# Nanobody design against a Methylovorus glucosotrophus phage regulatory protein

Target, the phage regulatory protein: MFRMDKHQKNVVDQVISLIEGGRPALAAALDISEQAIHKWVKSGRIPTERVRDVEELINFQITRYEMRPDIYGTQPENKAA

Starting nanobody, numbered sequentially along the chain: QVQLQESGGGLVQPGGSLRLSCAASGLRFSVIIMSWYRQAPGKERELVATTNSLTGNEQYADSVKGRFTISRDNAKNTVSLQMNSLKPEDTAVYYCNLRAIPGGGRYDYWGQGTQVTVSS

In silico complex, binder last:
Amino acid sequence: MFRMDKHQKNVVDQVISLIEGGRPALAAALDISEQAIHKWVKSGRIPTERVRDVEELINFQITRYEMRPDIYGTQPENKAA
Amino acid sequence: QVQLQESGGGLVQPGGSLRLSCAASGLRFSVIIMSWYRQAPGKERELVATTNSLTGNEQYADSVKGRFTISRDNAKNTVSLQMNSLKPEDTAVYYCNLRAIPGGGRYDYWGQGTQVTVSS
């Protein structure tokens, strides 16, 4: 039995999926080990000190409010003025 | 020391084209995000176009979609903006911006700006 898209992914996996070179490219961009990225995948959490860097590296396609709502809370409304 | 030099600005008639270029010197690392911003007098600086070598993503302000094209040459550390079908509202100083985040350090460089004027 084949299960399509069984990896409904934590936010770390979603971030990695936006990166053409995957985990190695993210690790290189942040100058950290791939083992550190693996720990993020296992925990489903991006470390607090990395959230803003990762957010910026992916052009805010996934925001700090999605990565760590436990820290940043609900995303504020956009100001339209 | 890092220096960014924009070029290609000038005066052009509506409907015309310009190609902006930004060359970086003195860089000691690969740049991930290259962007063009613009600022008209009395207005806030706004993002025009950005390209990201990590994600392959290109983004454009709605006001320039279909008219402007960003491109980069990583070997020369150069980013360009092809601007077609120019309109008076495109009149602004255009700035290039280069960003990298190696090892948790933030490297954020801005050019001096180049004037683009589209005569009405």
């Amino acid at each position: 039995m084949f299960r399509m898209d069984k990896h409904q992914k934590n936010v770390v996996d979603q971030v990695i999926s936006l990166i053409e070179g995957g985990r190695p490219a993210l690790a290189a961009a942040l100058d950290i080990s791939e083992q550190a990225i693996h720990k993020w995948v296992k925990s489903g959490r991006i470390p607090t000190e990395r959230v803003r860097d990762v957010e910026e590296l992916i052009n805010f396609q996934i925001t700090r409010y999605e990565m760590r709502p436990d820290i940043y809370g609900t995303q504020p409304e956009n100001k339209a003025a | 020391q890092v220096q960014l030099q924009e070029s290609g600005g000038g005066l052009v008639q509506p409907g015309g084209s310009l190609r902006l270029s930004c060359a970086a010197s003195g860089l000691r690392f690969s740049v991930i995000i290259m962007s063009w911003y613009r600022q008209a007098p009395g207005k806030e600086r706004e993002l025009v176009a950005t390209t990201n070598s990590l994600t392959g993503n290109e983004q454009y302000a709605d006001s320039v979609k279909g008219r402007f094209t960003i491109s980069r040459d990583n070997a020369k550390n150069t980013v360009s903006l092809q601007m077609n079908s120019l309109k008076p509202e495109d009149t602004a100083v255009y700035y290039c911006n280069l960003r990298a985040i190696p090892g948790g350090g933030r490297y954020d460089y801005w050019g001096q700006g180049t004037q683009v004027t589209v005569s009405s």

All structures and outcomes described here were computed, and none was verified by experiment.

## The CDR loops and the target's nonpolar surface

The mutation p.Leu54Ile, in CDR2, reduced predicted binding relative to the starting design, which remained the template. Binder Leu54 had rested against target Ile19, Ala25, Ala29 and Leu57, with a main-chain hydrogen bond to target Glu20. The isoleucine variant could not be placed reliably. Isoleucine is as large and nonpolar as leucine but branches closer to the backbone, so shape probably mattered here.

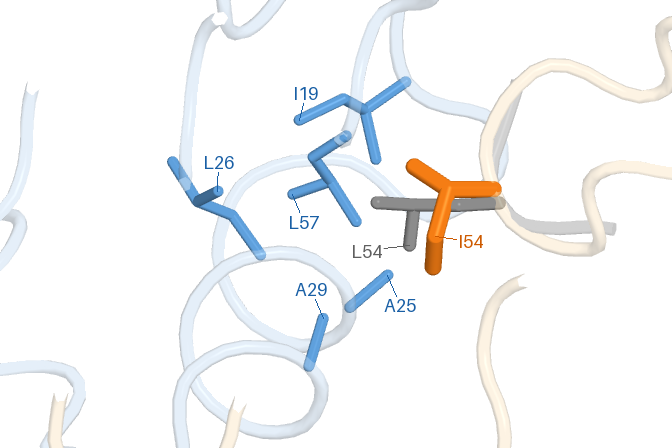
Binder p.Leu54Ile near target Ile19, Ala25, Ala29 and Leu57, with the old side chain in gray, the new one in orange and target residues in blue. These views use one predicted model apiece and draw its polar contacts as dashes; a bond that most other predictions lack is treated as absent in the text.

A variant combining p.Ile32Tyr in CDR1 with p.Gln59Asn in CDR2 scored far below the template. Binder Ile32 had leaned on target Leu57, while binder Gln59 had only grazed target Asn59. The model found no dependable arrangement for the variant. A bulky aromatic ring may have crowded the Leu57 contact, but neither mutation was tested alone.

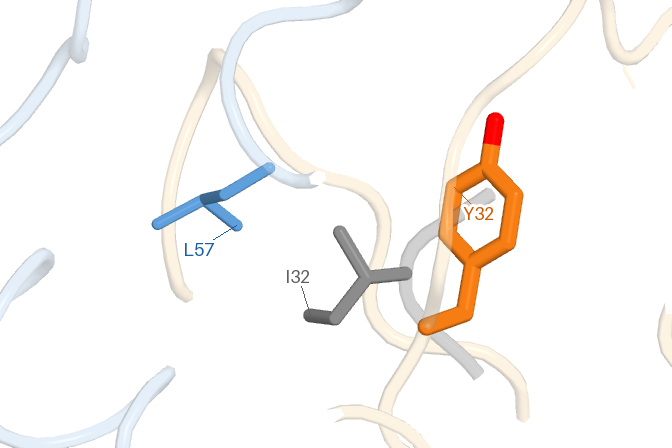
Binder p.Ile32Tyr beside target Leu57.

With p.Pro102Phe, in CDR3, predicted binding was essentially unchanged, and the template was retained. The proline had brushed target Ala29, Leu30 and Asp31. Phenylalanine settled against Asp31, but neighboring binder Gly103 lost its main-chain hydrogen bond to target Leu30. The gain and the loss may have canceled out.

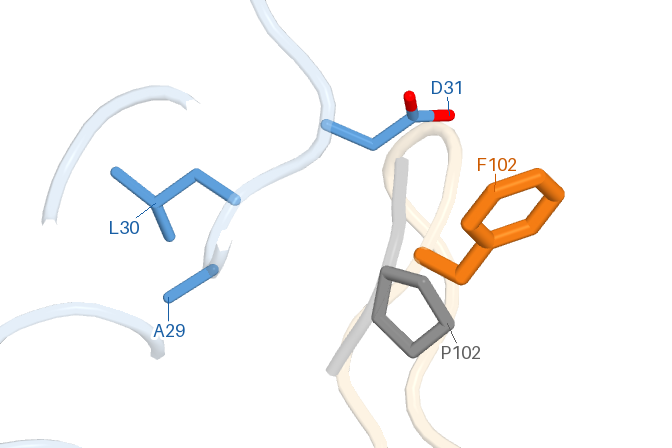
Binder p.Pro102Phe with target Ala29, Leu30 and Asp31.

The CDR2 mutation p.Thr55Ile improved predicted binding, and this variant became the template. Threonine had lain against Leu18 and Ile58, both in target helices. Isoleucine preserved those contacts and also reached target Asn59, which gained a hydrogen bond from binder Asn57. Trading a hydroxyl for more hydrocarbon plausibly suited the nonpolar neighbors.

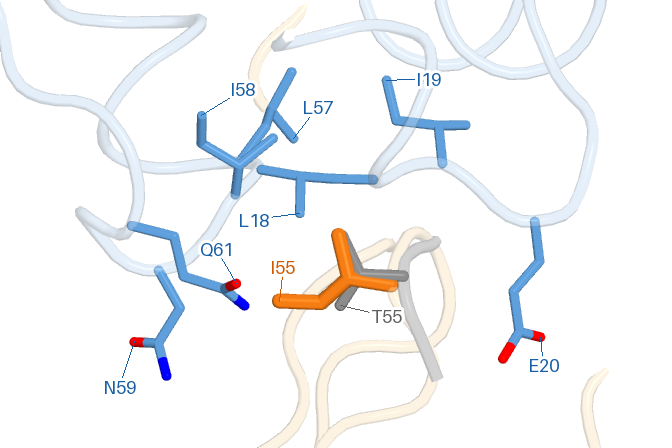
Binder p.Thr55Ile among target Leu18, Ile19, Ile58 and Asn59.

## CDR2 and its neighbors around target Leu57 and Asn59

The calculation strongly disfavored p.Asn52Leu. In the template, this CDR2 asparagine made a hydrogen bond to the backbone of target Leu57. Leucine has a similar outline, but its side chain cannot form such a bond, which may explain why the variant had no trustworthy binding mode.

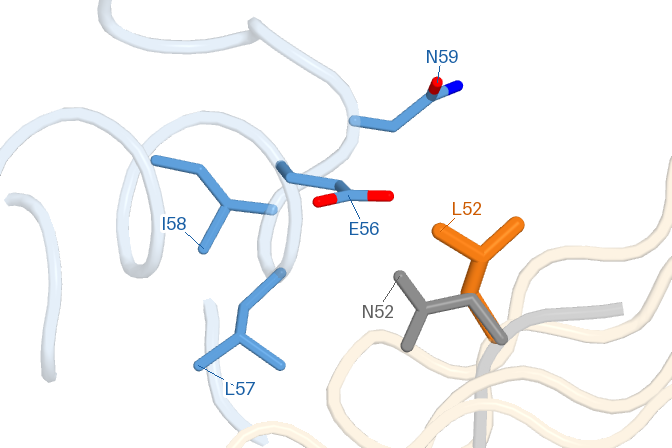
Binder p.Asn52Leu near target Glu56, Leu57, Ile58 and Asn59.

Together, p.Asn52Ile and the CDR3 mutation p.Gly105Lys were predicted to destabilize the complex severely. Binder Gly105 had made only glancing contact with target Asp53. A lysine there might in principle pair with that acid, but the variant's placement was too uncertain to tell. Isoleucine again removed the amide that bonded to the target's Leu57 backbone, a likely contributor that this pairing did not isolate.

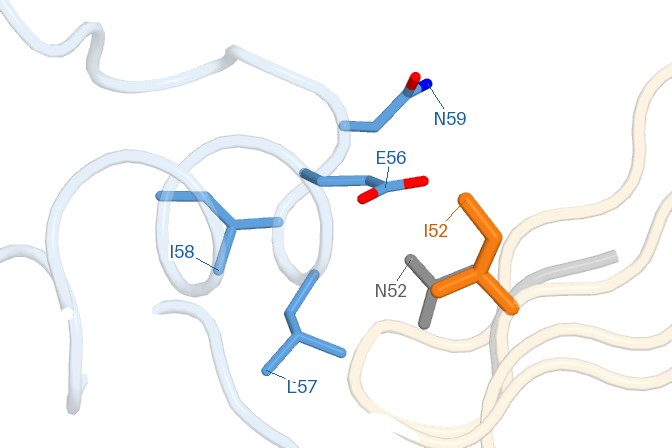
Binder p.Asn52Ile near target Glu56, Leu57, Ile58 and Asn59.

The p.Leu54Lys variant scored far below the template. Its position on the target was unresolved. The leucine had covered target Ile19, Ala25, Ala29 and Leu57, none of which can compensate a charge, so bringing an ammonium group among them was probably costly.

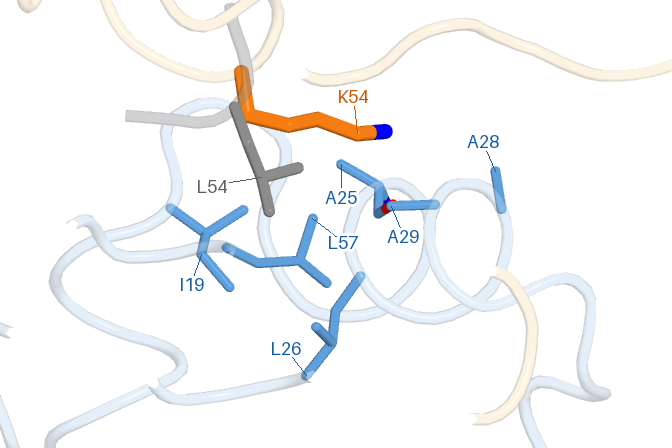
Binder p.Leu54Lys, laid onto the template's pose, with target Ile19, Ala25, Ala29 and Leu57.

Combining p.Ser30Pro in CDR1 with p.Asn57Thr in CDR2 was favored by the calculation, and both mutations were carried forward in the template. Proline skimmed target Ala28 much as serine had, and threonine maintained the hydrogen bond to target Asn59. The visible gain lay elsewhere, as binder Leu54 now also reached target Leu26. Proline and threonine both restrict backbone motion and may have steadied their loops, but their separate contributions were unknown.

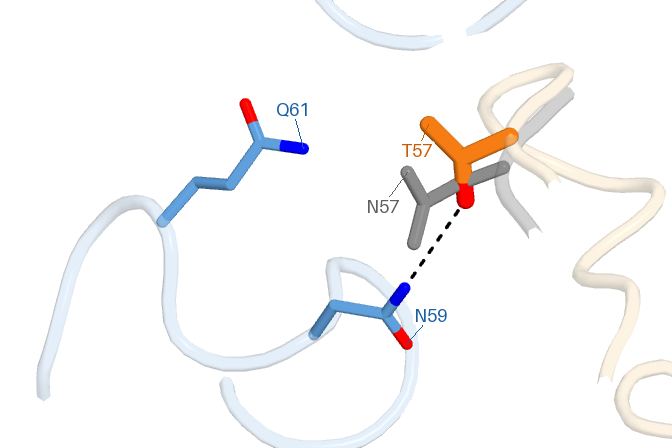
Binder p.Asn57Thr beside target Asn59 and Gln61.

Introduced into this updated template, p.Leu54Ile reduced predicted binding. This time the complex could be inspected. Isoleucine held on to target Ile19 and Leu57 and to the main-chain bond with Glu20, but lost the helical residues Ala25, Leu26 and Ala29. Target Asn59 also lost its hydrogen bonds with binder Asn52 and Thr57 and its packing with binder Ile55. A poorer fit at one position seemed to unsettle much of CDR2.

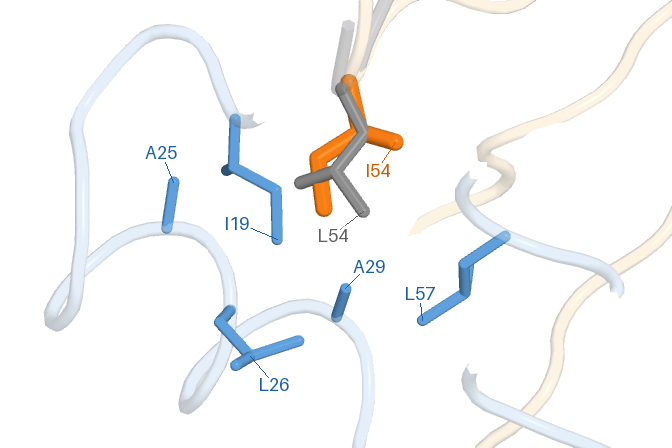
Binder p.Leu54Ile with target Ile19, Ala25, Leu26, Ala29 and Leu57.

## CDR3 at target Leu30 and Asp31

The mutation p.Gly103Pro was expected to hurt binding badly. Glycine had joined CDR3 to target Leu30 through a hydrogen bond between the two main chains. Proline rested against target Asp31 and no longer made that bond. It lacks a backbone NH and cannot adopt many conformations open to glycine. Since p.Pro102Phe had lost the same bond with no net cost, the restricted loop shape may also have contributed.

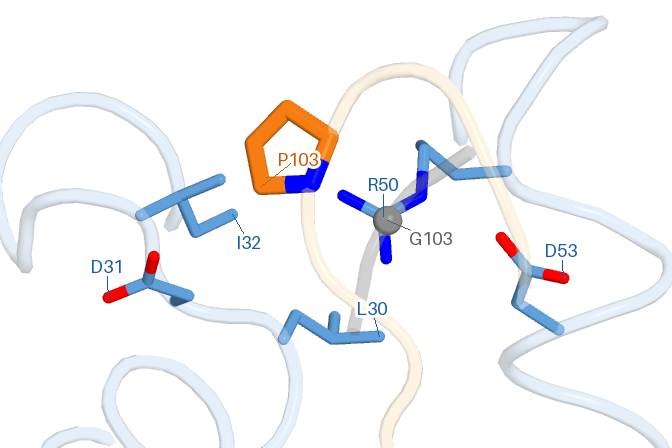
Binder p.Gly103Pro near target Leu30, Asp31, Arg50 and Asp53.

Predicted binding fell sharply when p.Asn52Leu was paired with p.Pro102Met. Binder Pro102 had lightly touched target Ala29, Leu30, Asp31 and Asp53, whereas binder Asn52 had bonded to both the Leu57 backbone and Asn59 of the target. No credible complex emerged. Leucine at position 52 had been very damaging by itself in an earlier template, so it could account for this result, and little was learned about the methionine.

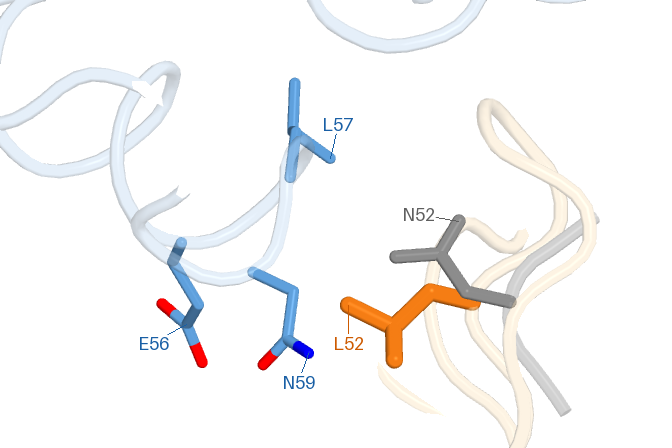
Binder p.Asn52Leu with target Glu56, Leu57 and Asn59.

## CDR1 and CDR2 between target Ala29 and Asn59

The p.Asn52Lys variant was heavily disfavored by the calculation. It could not be positioned with confidence. Lysine can donate hydrogen bonds, but it is long and charged, and it probably could not reproduce the compact amide's links to the target's Leu57 backbone and Asn59.

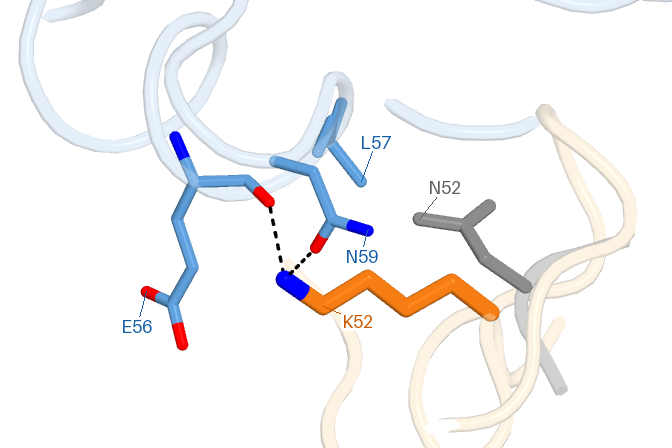
Binder p.Asn52Lys with target Glu56, Leu57 and Asn59.

For p.Leu54Trp, the model predicted a greatly destabilized complex. No reliable geometry was obtained. Tryptophan offers ample nonpolar surface, but its rigid double ring was presumably too large for the space that leucine filled among target Ile19, Ala25, Leu26, Ala29 and Leu57.

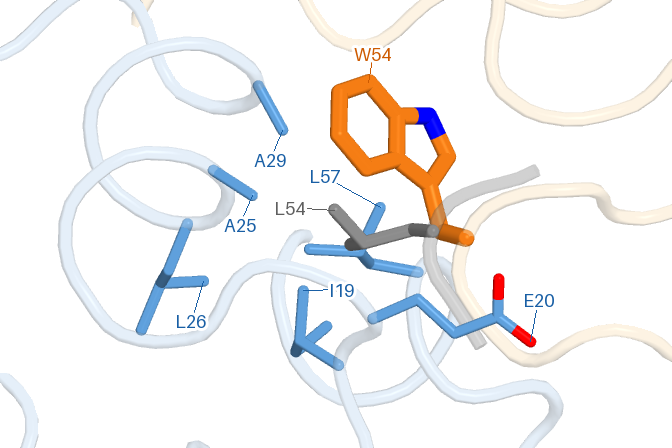
Binder p.Leu54Trp among target Ile19, Glu20, Ala25, Leu26, Ala29 and Leu57.

In CDR1, p.Ile32Lys scored below the template. Isoleucine had bridged target Ala29 and Leu57, whereas lysine only grazed Ala29. Binder Ile33 picked up a contact with target Leu57, but binder Phe29 came away from target Asp31, and binder Leu54 from target Leu26. A flexible, charged side chain appeared to be a poor substitute between these nonpolar residues.

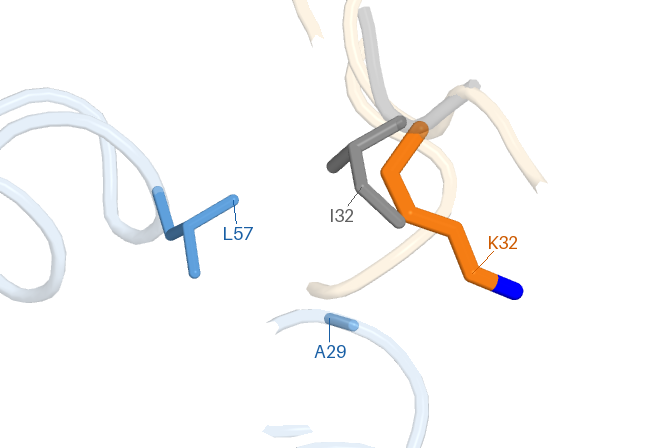
Binder p.Ile32Lys beside target Ala29 and Leu57.

The mutation p.Asn52Thr greatly reduced predicted binding. The variant's orientation on the target remained uncertain. Threonine is small, neutral and polar, yet its hydroxyl sits nearer the backbone than asparagine's amide and may have fallen short of target Leu57 and Asn59. Polarity alone did not seem sufficient.

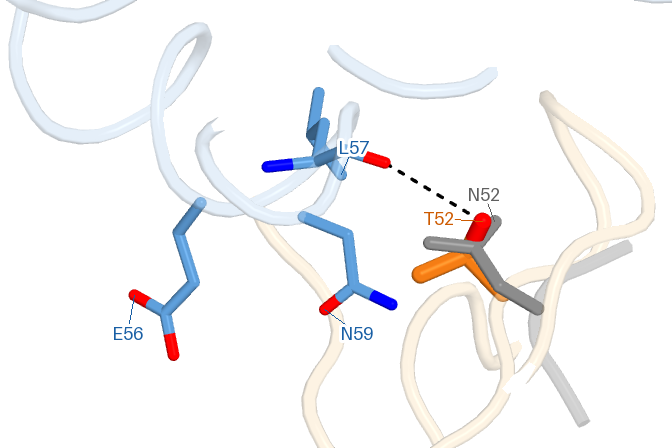
Binder p.Asn52Thr with target Glu56, Leu57 and Asn59.

A variant carrying p.Asn52Tyr and p.Leu54Met was disfavored by the calculation. Tyrosine still packed against target Asn59 and hydrogen-bonded to it, but the bond to the target's Leu57 backbone was gone. Methionine retained target Ile19, Ala25, Ala29 and the Glu20 main-chain bond while losing Leu26 and Leu57.

Elsewhere, binder Arg72 formed a salt bridge with target Glu20, and binder Ile101 reached target Leu30. Against these gains, binder Ile32 left target Ala29, and binder Ile55 and Thr57 lost their contacts with target Asn59. Tyrosine's surviving hydrogen bond and methionine's flexibility may have limited the damage, though the cost could not be divided between them.

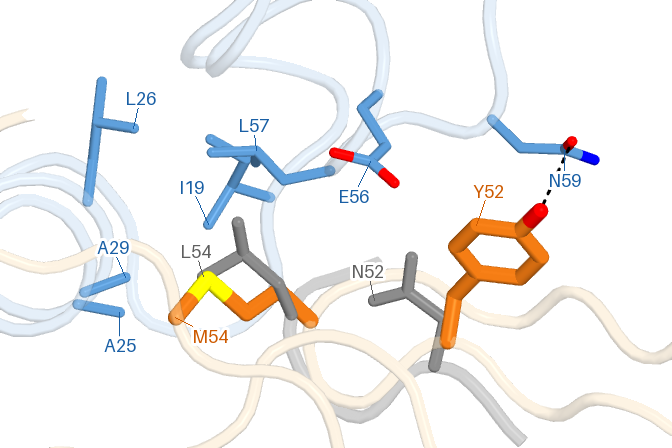
Binder p.Asn52Tyr and p.Leu54Met with target Ile19, Ala25, Leu26, Ala29, Leu57 and Asn59.

The p.Leu54Val variant scored far below the template. The model did not settle on a convincing complex. Valine branches next to the backbone like isoleucine and is smaller still, so it likely lacked the reach to span from target Ile19 and Leu57 to Ala25, Leu26 and Ala29.

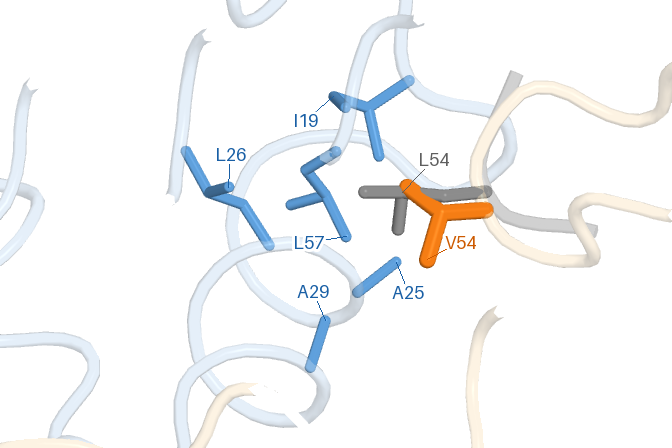
Binder p.Leu54Val with target Ile19, Ala25, Leu26, Ala29 and Leu57.

## CDR1 facing target Ala28, Glu56 and Leu57

With p.Ile33Phe, predicted binding improved greatly, and the variant became the template. In the preceding template, binder Ile33 had only skirted target Glu56 and Asn59. Phenylalanine lay against Glu56 and Leu57 on a target helix. Its broad ring probably filled unused space, covering the leucine and the hydrocarbon portion of the glutamate.

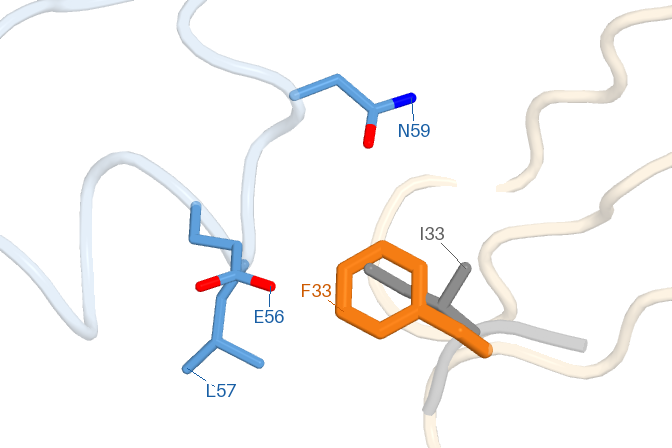
Binder p.Ile33Phe with target Glu56, Leu57 and Asn59.

The pair p.Pro30Leu and p.Phe33Ser was expected to hurt binding severely, and the template was kept. Binder Pro30 had by now been resting on target Ala28, and binder Phe33 on target Glu56 and Leu57. Neither replacement maintained a consistent contact. Binder Phe29 also lost target Asp31, although binder Pro102 gained it and binder Arg99 packed against target Glu56. Removing the aromatic ring was a plausible cause, but the loss of proline could have contributed too.

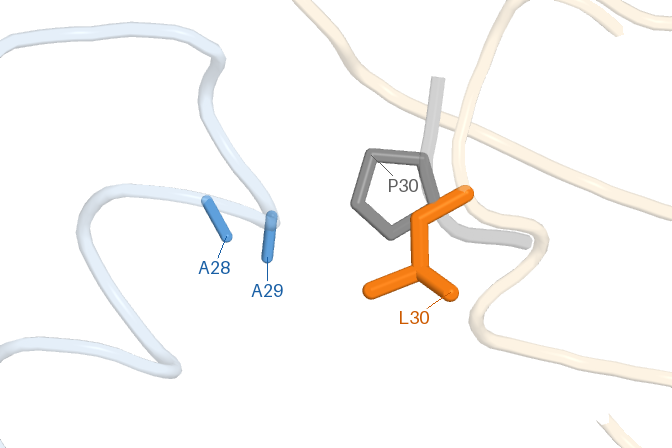
Binder p.Pro30Leu near target Ala28 and Ala29.

## The whole interface

The best design carried p.Ser30Pro, p.Ile33Phe, p.Thr55Ile and p.Asn57Thr. It scored far above the starting nanobody, and its interface was modelled with confidence.

Final nanobody: QVQLQESGGGLVQPGGSLRLSCAASGLRFPVIFMSWYRQAPGKERELVATTNSLIGTEQYADSVKGRFTISRDNAKNTVSLQMNSLKPEDTAVYYCNLRAIPGGGRYDYWGQGTQVTVSS

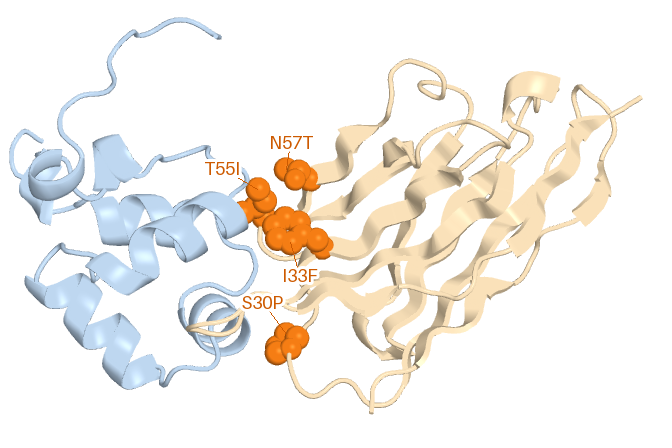
The whole final complex, with the target in pale blue, the binder in pale orange and side chains that differ from the start as orange spheres.

The predictions favored closely fitted nonpolar side chains around target Leu57 and the neighboring helices. Leucine at binder position 54 filled the site formed by target Ile19, Ala25, Leu26, Ala29 and Leu57, while bonding to the Glu20 main chain. Binder Ile32 bridged target Ala29 and Leu57, and binder Ile55 covered target Leu18, Ile19, Ile58 and Asn59. An aromatic ring at binder position 33, over target Glu56 and Leu57, gave the largest predicted gain. At the edge, binder Phe29 and Pro30 rested on target Asp31 and Ala28, respectively.

The favored polar contacts were equally specific. Binder Asn52 bonded to the target's Leu57 backbone and Asn59, with binder Thr57 also engaging Asn59. In CDR3, Gly103 bonded to the main chain of target Leu30. Binder Arg99 formed a salt bridge with target Glu56, binder Arg106 paired with target Asp53 and Glu56, and binder Ile101 packed against those acids and Leu57. These last three binder residues were never mutated, so their importance was inferred from contacts alone.

The calculations argued against replacing binder Asn52, even with another polar residue, and against charged, bulky or beta-branched side chains at binder position 54. They also disfavored lysine at binder position 32, proline at 103, and giving up Pro30 and Phe33 together.